# Reading a minibinder interface on a bacterial DNA repair protein

The target is a bacterial methylated-DNA--protein-cysteine methyltransferase, which repairs DNA by transferring an alkyl group from a damaged base to its own cysteine.

Target sequence: MAAIRTEPPTHRLLAYACAQLEDYFAGRRQHFDLPLDLSRGTPFQQQVWTALLHIGWGETTRYGELAQQLGRPQASRAVGMAVGRNPLSIIVPCHRVLGAQGSLTGYAGGLDRKQDLLQREGVL

The binder is a 66-residue miniprotein with three helices.

Starting design: MSEKDIILIAYVLAQLIERNAGRNSEKFKRYLKYLGKAAAEVNPEFRRVFKDLAEEYGIDVEFPDR

The site on the target combines a helical face, including L14, C18, L21 and F25, with the loop from P87 to I91. Polar H11, E22, R40, R113 and R120 border this largely hydrophobic surface. All structures and binding effects here are computed estimates, and none has been measured.

Mutations always refer to the binder. Each variant is compared with the current lead, the best design so far.

## 1. Y34H/F46I

Y34H/F46I leaves predicted binding about the same, so the starting design stays. In helix 2, Y34 rests against target H11, whereas histidine finds no lasting partner. Position 46, in helix 3, makes no consistent contact with either side chain. The tyrosine contact appears dispensable here.

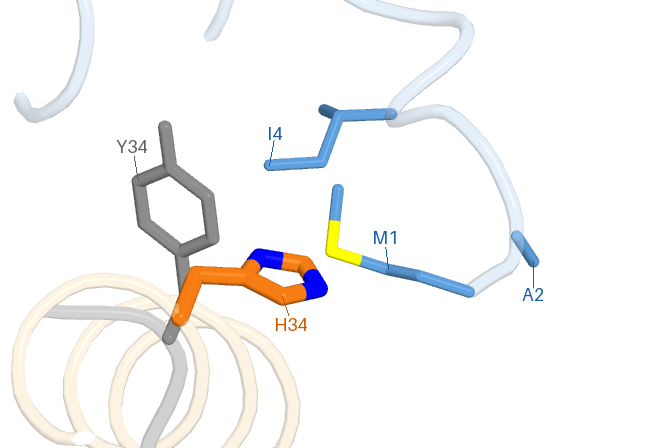
Y34H with target M1, A2 and I4, the old binder overlaid on the new pose; in close-ups the old side chain is gray, the new orange and target residues blue. Here and below, any dashes link polar atoms that lie close in one sampled model; the description keeps to bonds found in a majority of the models.

## 2. Y31N

Y31N is computed to be neutral and is not kept. The helix 2 tyrosine lies against target T10 and H11, while the smaller asparagine reaches only T10. The ring's contact with H11 probably contributes little.

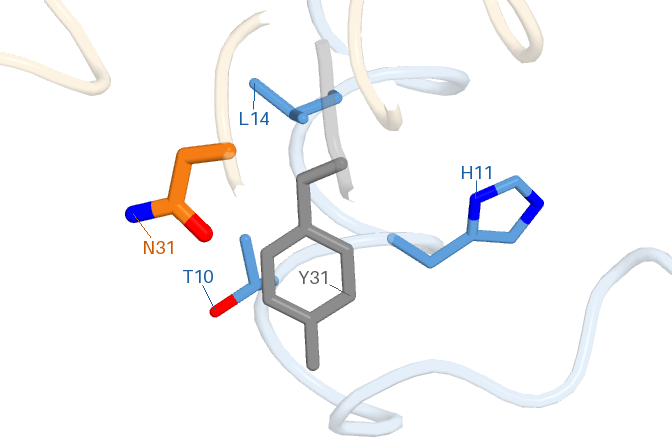
Y31N with target T10, H11 and L14.

## 3. R19V

R19V is predicted to strengthen binding and becomes the current lead. In helix 1, R19 hydrogen-bonds to the target's D37 backbone, bonds through its own backbone to R40, and lies along R40, P87 and L88. Valine only grazes D37, R40 and P87, so the contacts do not explain the gain. Removing a flexible positive side chain beside target R40 may help.

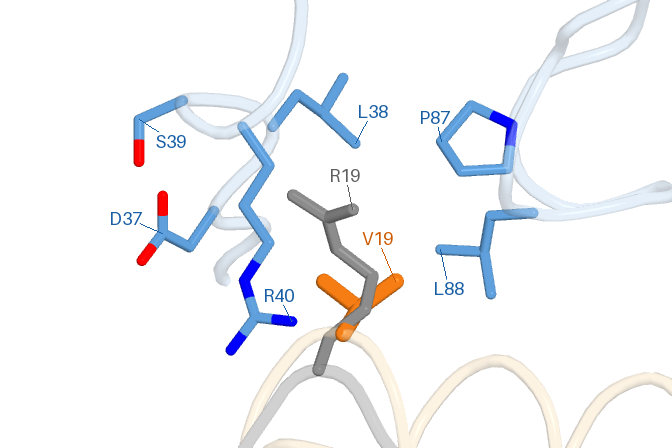
R19V with target D37, R40, P87 and L88.

## 4. L8V/L13K

L8V/L13K is predicted to weaken binding greatly and is dropped. Binder L8 originally meets target F25, I90 and R113, and binder L13 covers A17, C18 and L21. The variant has no reliable bound arrangement. Burying lysine's charge is a plausible cause, though shortening position 8 may also matter.

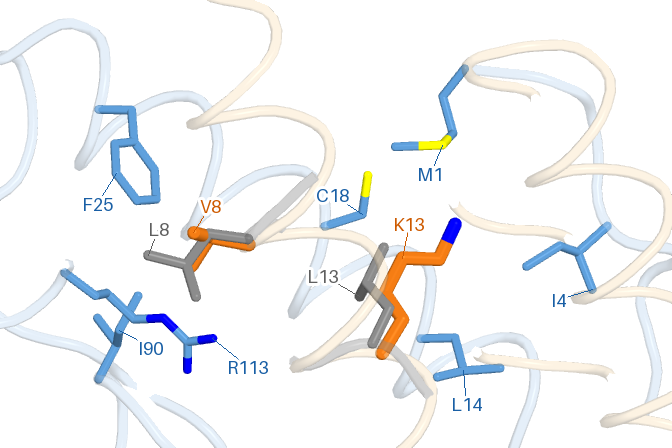
L13K and L8V with target L14, C18, F25, I90 and R113.

## 5. Q15T

Q15T is computed to be unfavorable, leaving the lead unchanged. From helix 1, glutamine lies against target L88 and hydrogen-bonds to both the backbone and side chain of S89. Threonine merely brushes P87 and L88, and binder L16 also loses target L13. Although polar, threonine seems too short to reach the serine.

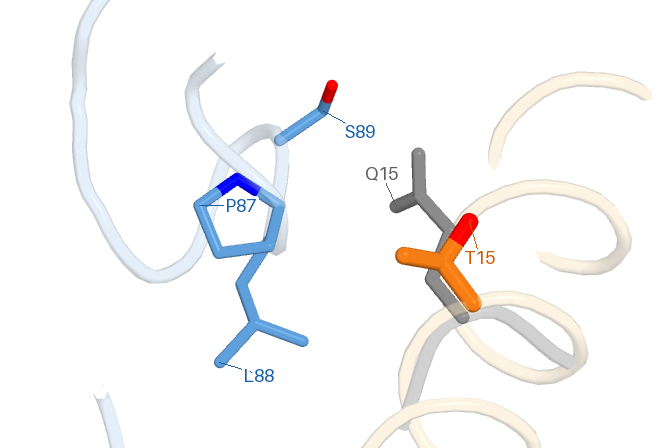
Q15T with target P87, L88 and S89.

## 6. I9D/V19A

For I9D/V19A, the prediction is much weaker binding, and the lead stands. Binder I9 sits against target L21 and F25, while V19 is peripheral. After mutation, the binder cannot be placed with confidence. Aspartate is costly to strip of water and suits such a nonpolar patch poorly, making it the likelier culprit, although it is not tested alone.

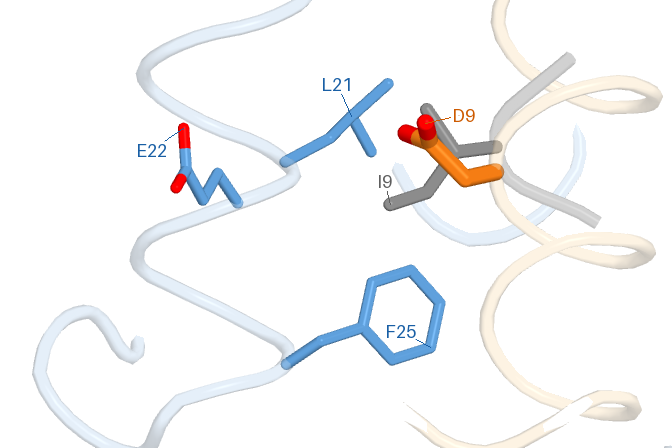
I9D with target L21, E22 and F25.

## 7. M1P/G22P

M1P/G22P is computed to be favorable, and both mutations carry forward. The binder's terminal methionine contacts target E22 and F25, whereas proline just skims E22. Binder loop position 22 grazes target R40 before and after. Nothing gained at the interface accounts for the result; proline may instead help by restricting a flexible backbone.

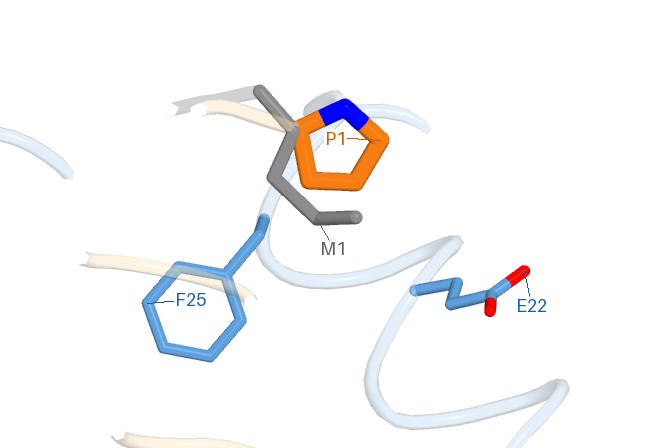
M1P with target E22 and F25.

## 8. P1D/I9V/Y11Q/E18A

P1D/I9V/Y11Q/E18A sharply weakens predicted binding and is discarded. Aspartate loses proline's faint contact with target E22. Valine retains target L21 and F25, and position 18 stays marginally near R40. Glutamine even adds a hydrogen bond to target R113, where Y11 had no consistent partner. These contacts do not explain so large a loss, and no mutation can be singled out.

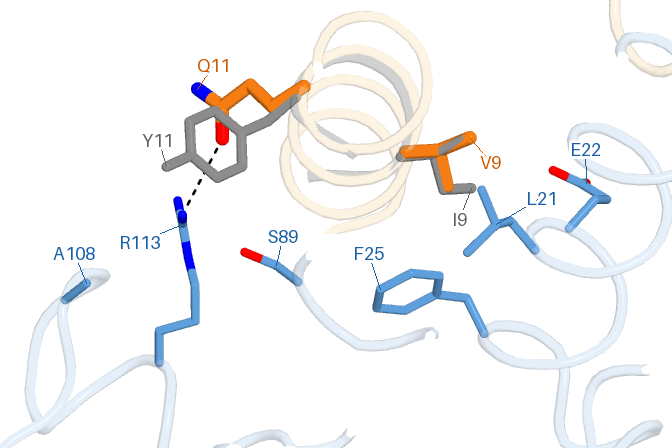
I9V and Y11Q with target L21, F25, S89 and R113.

## 9. L16I/F46W

With L16I/F46W, binding is predicted to weaken substantially, so neither is retained. Binder L16 bridges target L13, L14 and L88, but isoleucine loses L88. Tryptophan presses against target C18 and E22, which F46 only brushes in the current lead. Branching near the backbone may limit reach at position 16, or the larger ring may crowd position 46.

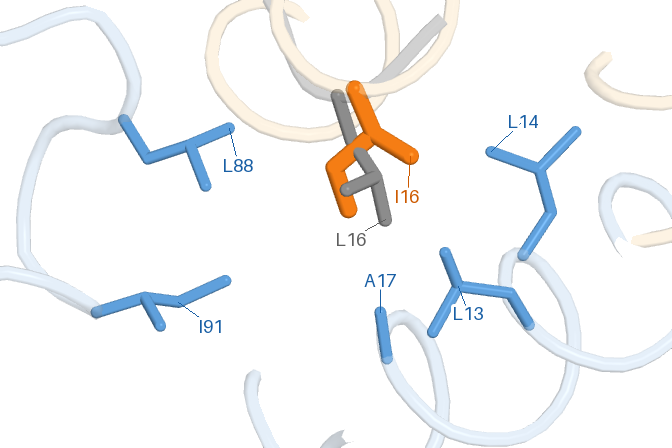
L16I with target L13, L14 and L88.

## 10. D5Y

D5Y is computed to be strongly unfavorable and is set aside. Near the start of helix 1, aspartate contacts target F25 and forms a salt bridge with R120, despite the like charge of nearby D116. Tyrosine touches F25 and R120 and hydrogen-bonds to the latter. A neutral hydrogen bond apparently cannot replace the charge pair.

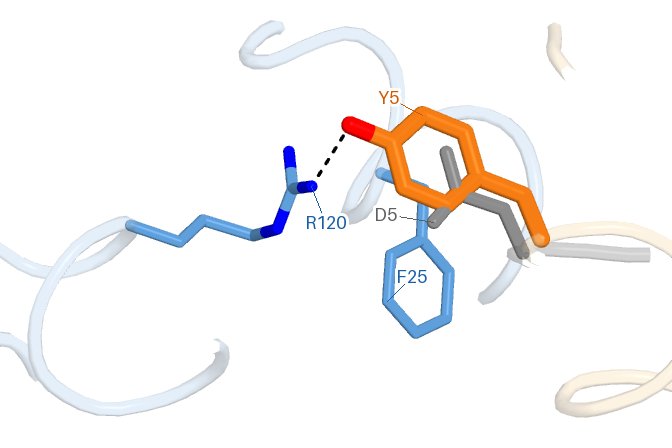
D5Y with target F25 and R120.

## 11. F46A

F46A is predicted to weaken binding markedly, and the lead keeps phenylalanine. Its light contacts with target C18 and E22 vanish with alanine, which seems too little to explain the loss. A bulky hydrophobic residue may support the binder's own fold here, consistent with isoleucine being tolerated in variant 1.

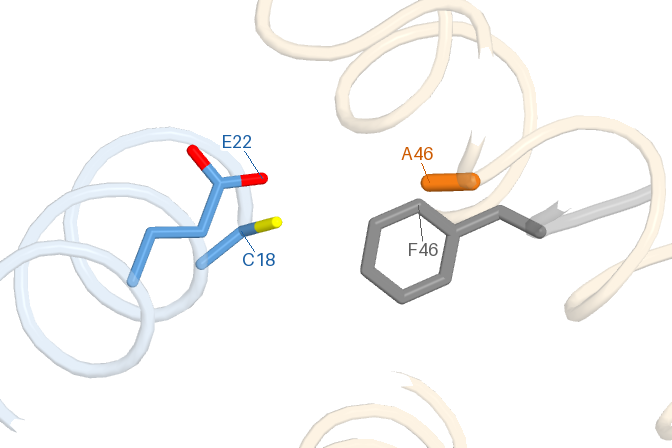
F46A with target C18 and E22.

## 12. Y34E

Y34E strengthens predicted binding and gives the next lead. Y34 by now lacks a persistent target contact, whereas glutamate hydrogen-bonds to target H11 and lies against H11 and L14. A carboxylate is a good acceptor for histidine, which may explain the benefit.

Neighboring contacts also rearrange. Binder Y31 trades target T10 for P8 and P9, binder L16 gains target I4, and binder L16 and I17 both lose target L14.

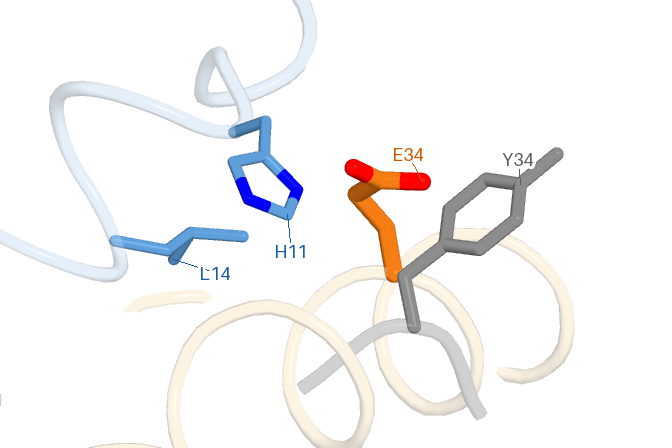
Y34E with target H11 and L14.

## 13. L35R/V42M

The helix 2 pair L35R/V42M is computed to be highly unfavorable and goes no further. Arginine keeps leucine's contact with target L14 and adds a hydrogen bond to T10. Methionine retains only A15 of the target patch that valine covers, losing C18 and A19. Contacts also shift along helix 1, where binder L8 loses target I90. Either longer side chain could disturb a close fit.

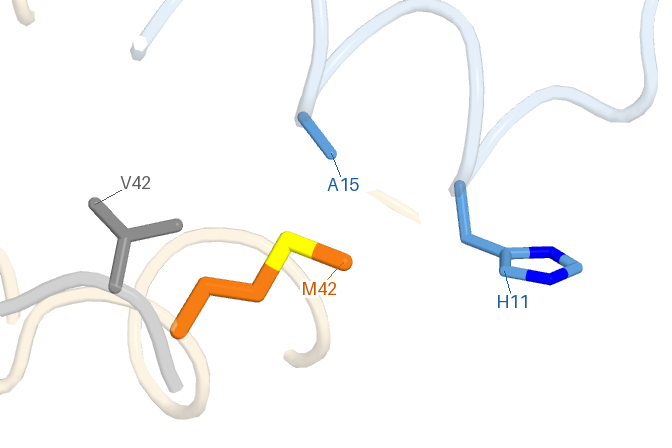
V42M with target H11 and A15, the old binder overlaid on the new pose.

## 14. Q15I/Y31W

Q15I/Y31W is predicted to weaken binding severely, and the lead holds. Isoleucine cannot form glutamine's hydrogen bonds with target S89 and only skims P87 and L88. Tryptophan gives up tyrosine's contacts with target P8 and P9 for a faint one with L14, and the binder shifts position. Losing S89 echoes variant 5, though tryptophan may share responsibility.

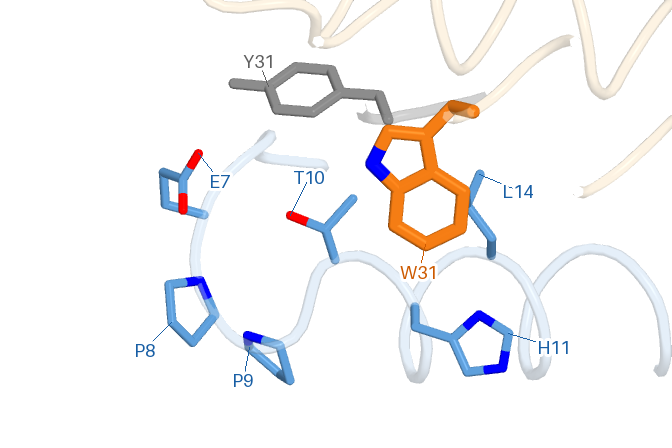
Y31W with target P8, P9 and L14.

## 15. L8I/Q15E/L16F/K51R

L8I/Q15E/L16F/K51R is computed to be favorable and becomes the current lead. Isoleucine keeps target F25 and R113 but loses I90. Glutamate, similar in length to glutamine, preserves the L88 contact and the hydrogen bonds to S89. Phenylalanine spans target L13, L14 and L88, where leucine reached I4 and L88. Position 51, in helix 3, has no regular target partner either way.

Nearby, binder V19 gains contact with target D37 and loses a backbone hydrogen bond to R40. Broader hydrophobic coverage by F16 is a plausible benefit, but its effect is not isolated.

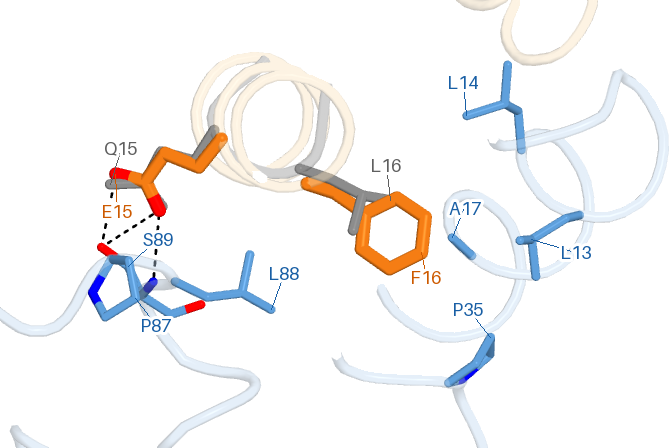
L16F and Q15E with target L13, L14, L88 and S89.

## 16. D5E/V12T/E18R/F46Y

D5E/V12T/E18R/F46Y brings a large drop in predicted binding and is not adopted. Glutamate keeps target F25 and the R120 salt bridge. Threonine retains target L21 and I91 but loses valine's contacts with S89 and I90. Position 18 goes from grazing target R40 to bonding with it through the backbone. Tyrosine keeps target C18 and E22 and hydrogen-bonds to E22, while binder N43 loses its own bond to E22 and binder V42 loses target A19.

Burying threonine's hydroxyl may be costly, as may placing arginine near target R40, but the causes cannot be separated.

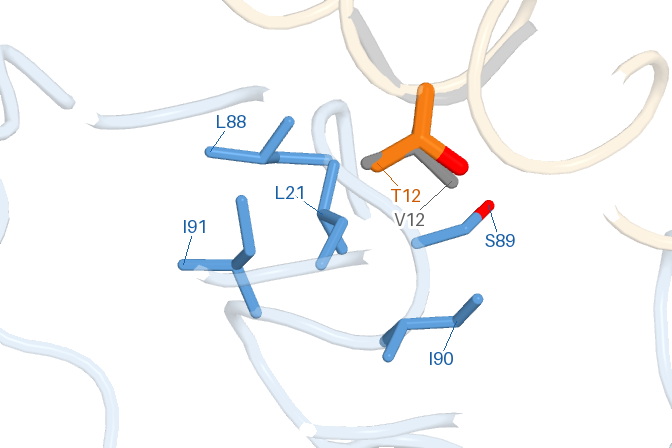
V12T with target L21, S89, I90 and I91.

## What this target wants from a binder

The best design is variant 15, carrying M1P/L8I/Q15E/L16F/R19V/G22P/Y34E/K51R. Its interface is modelled confidently, and it is predicted to bind far more strongly than the starting design.

Final design: PSEKDIIIIAYVLAEFIEVNAPRNSEKFKRYLKELGKAAAEVNPEFRRVFRDLAEEYGIDVEFPDR

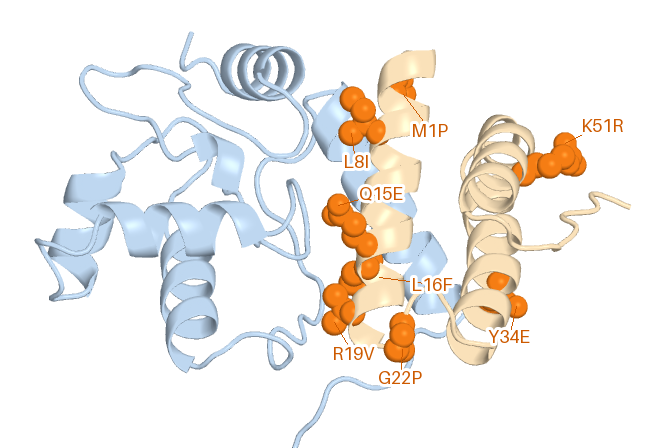
The final complex, with the target pale blue, the binder pale orange and side chains that differ from the start as orange spheres.

The predictions favor a hydrophobic face on helix 1. Binder I8, I9, V12 and L13 together cover target C18, L21, F25, I90 and I91, while F16 joins target L14 to L88. Binder L35, A38 and V42 extend the coverage over target L14, A15, C18 and A19. Phenylalanine at binder position 46 sits against target C18 and E22 and may also support the fold.

Around this core, the favored polar partners are binder D5 for target R120, glutamine or glutamate at 15 for S89, and E34 for H11. Binder E41 and N43 also hydrogen-bond to target H11 and E22, respectively, though neither is varied. Valine is favored over arginine at binder position 19, and the prolines at 1 and 22 are favorable as a pair.

The clearest changes to avoid are tyrosine at binder position 5, threonine at 15 and alanine at 46. Combined mutations also argue, less directly, against charged or polar residues at 9, 12 and 13 and longer ones at 35 and 42. An extra hydrogen bond does not by itself ensure better predicted binding, so check what else the mutation displaces.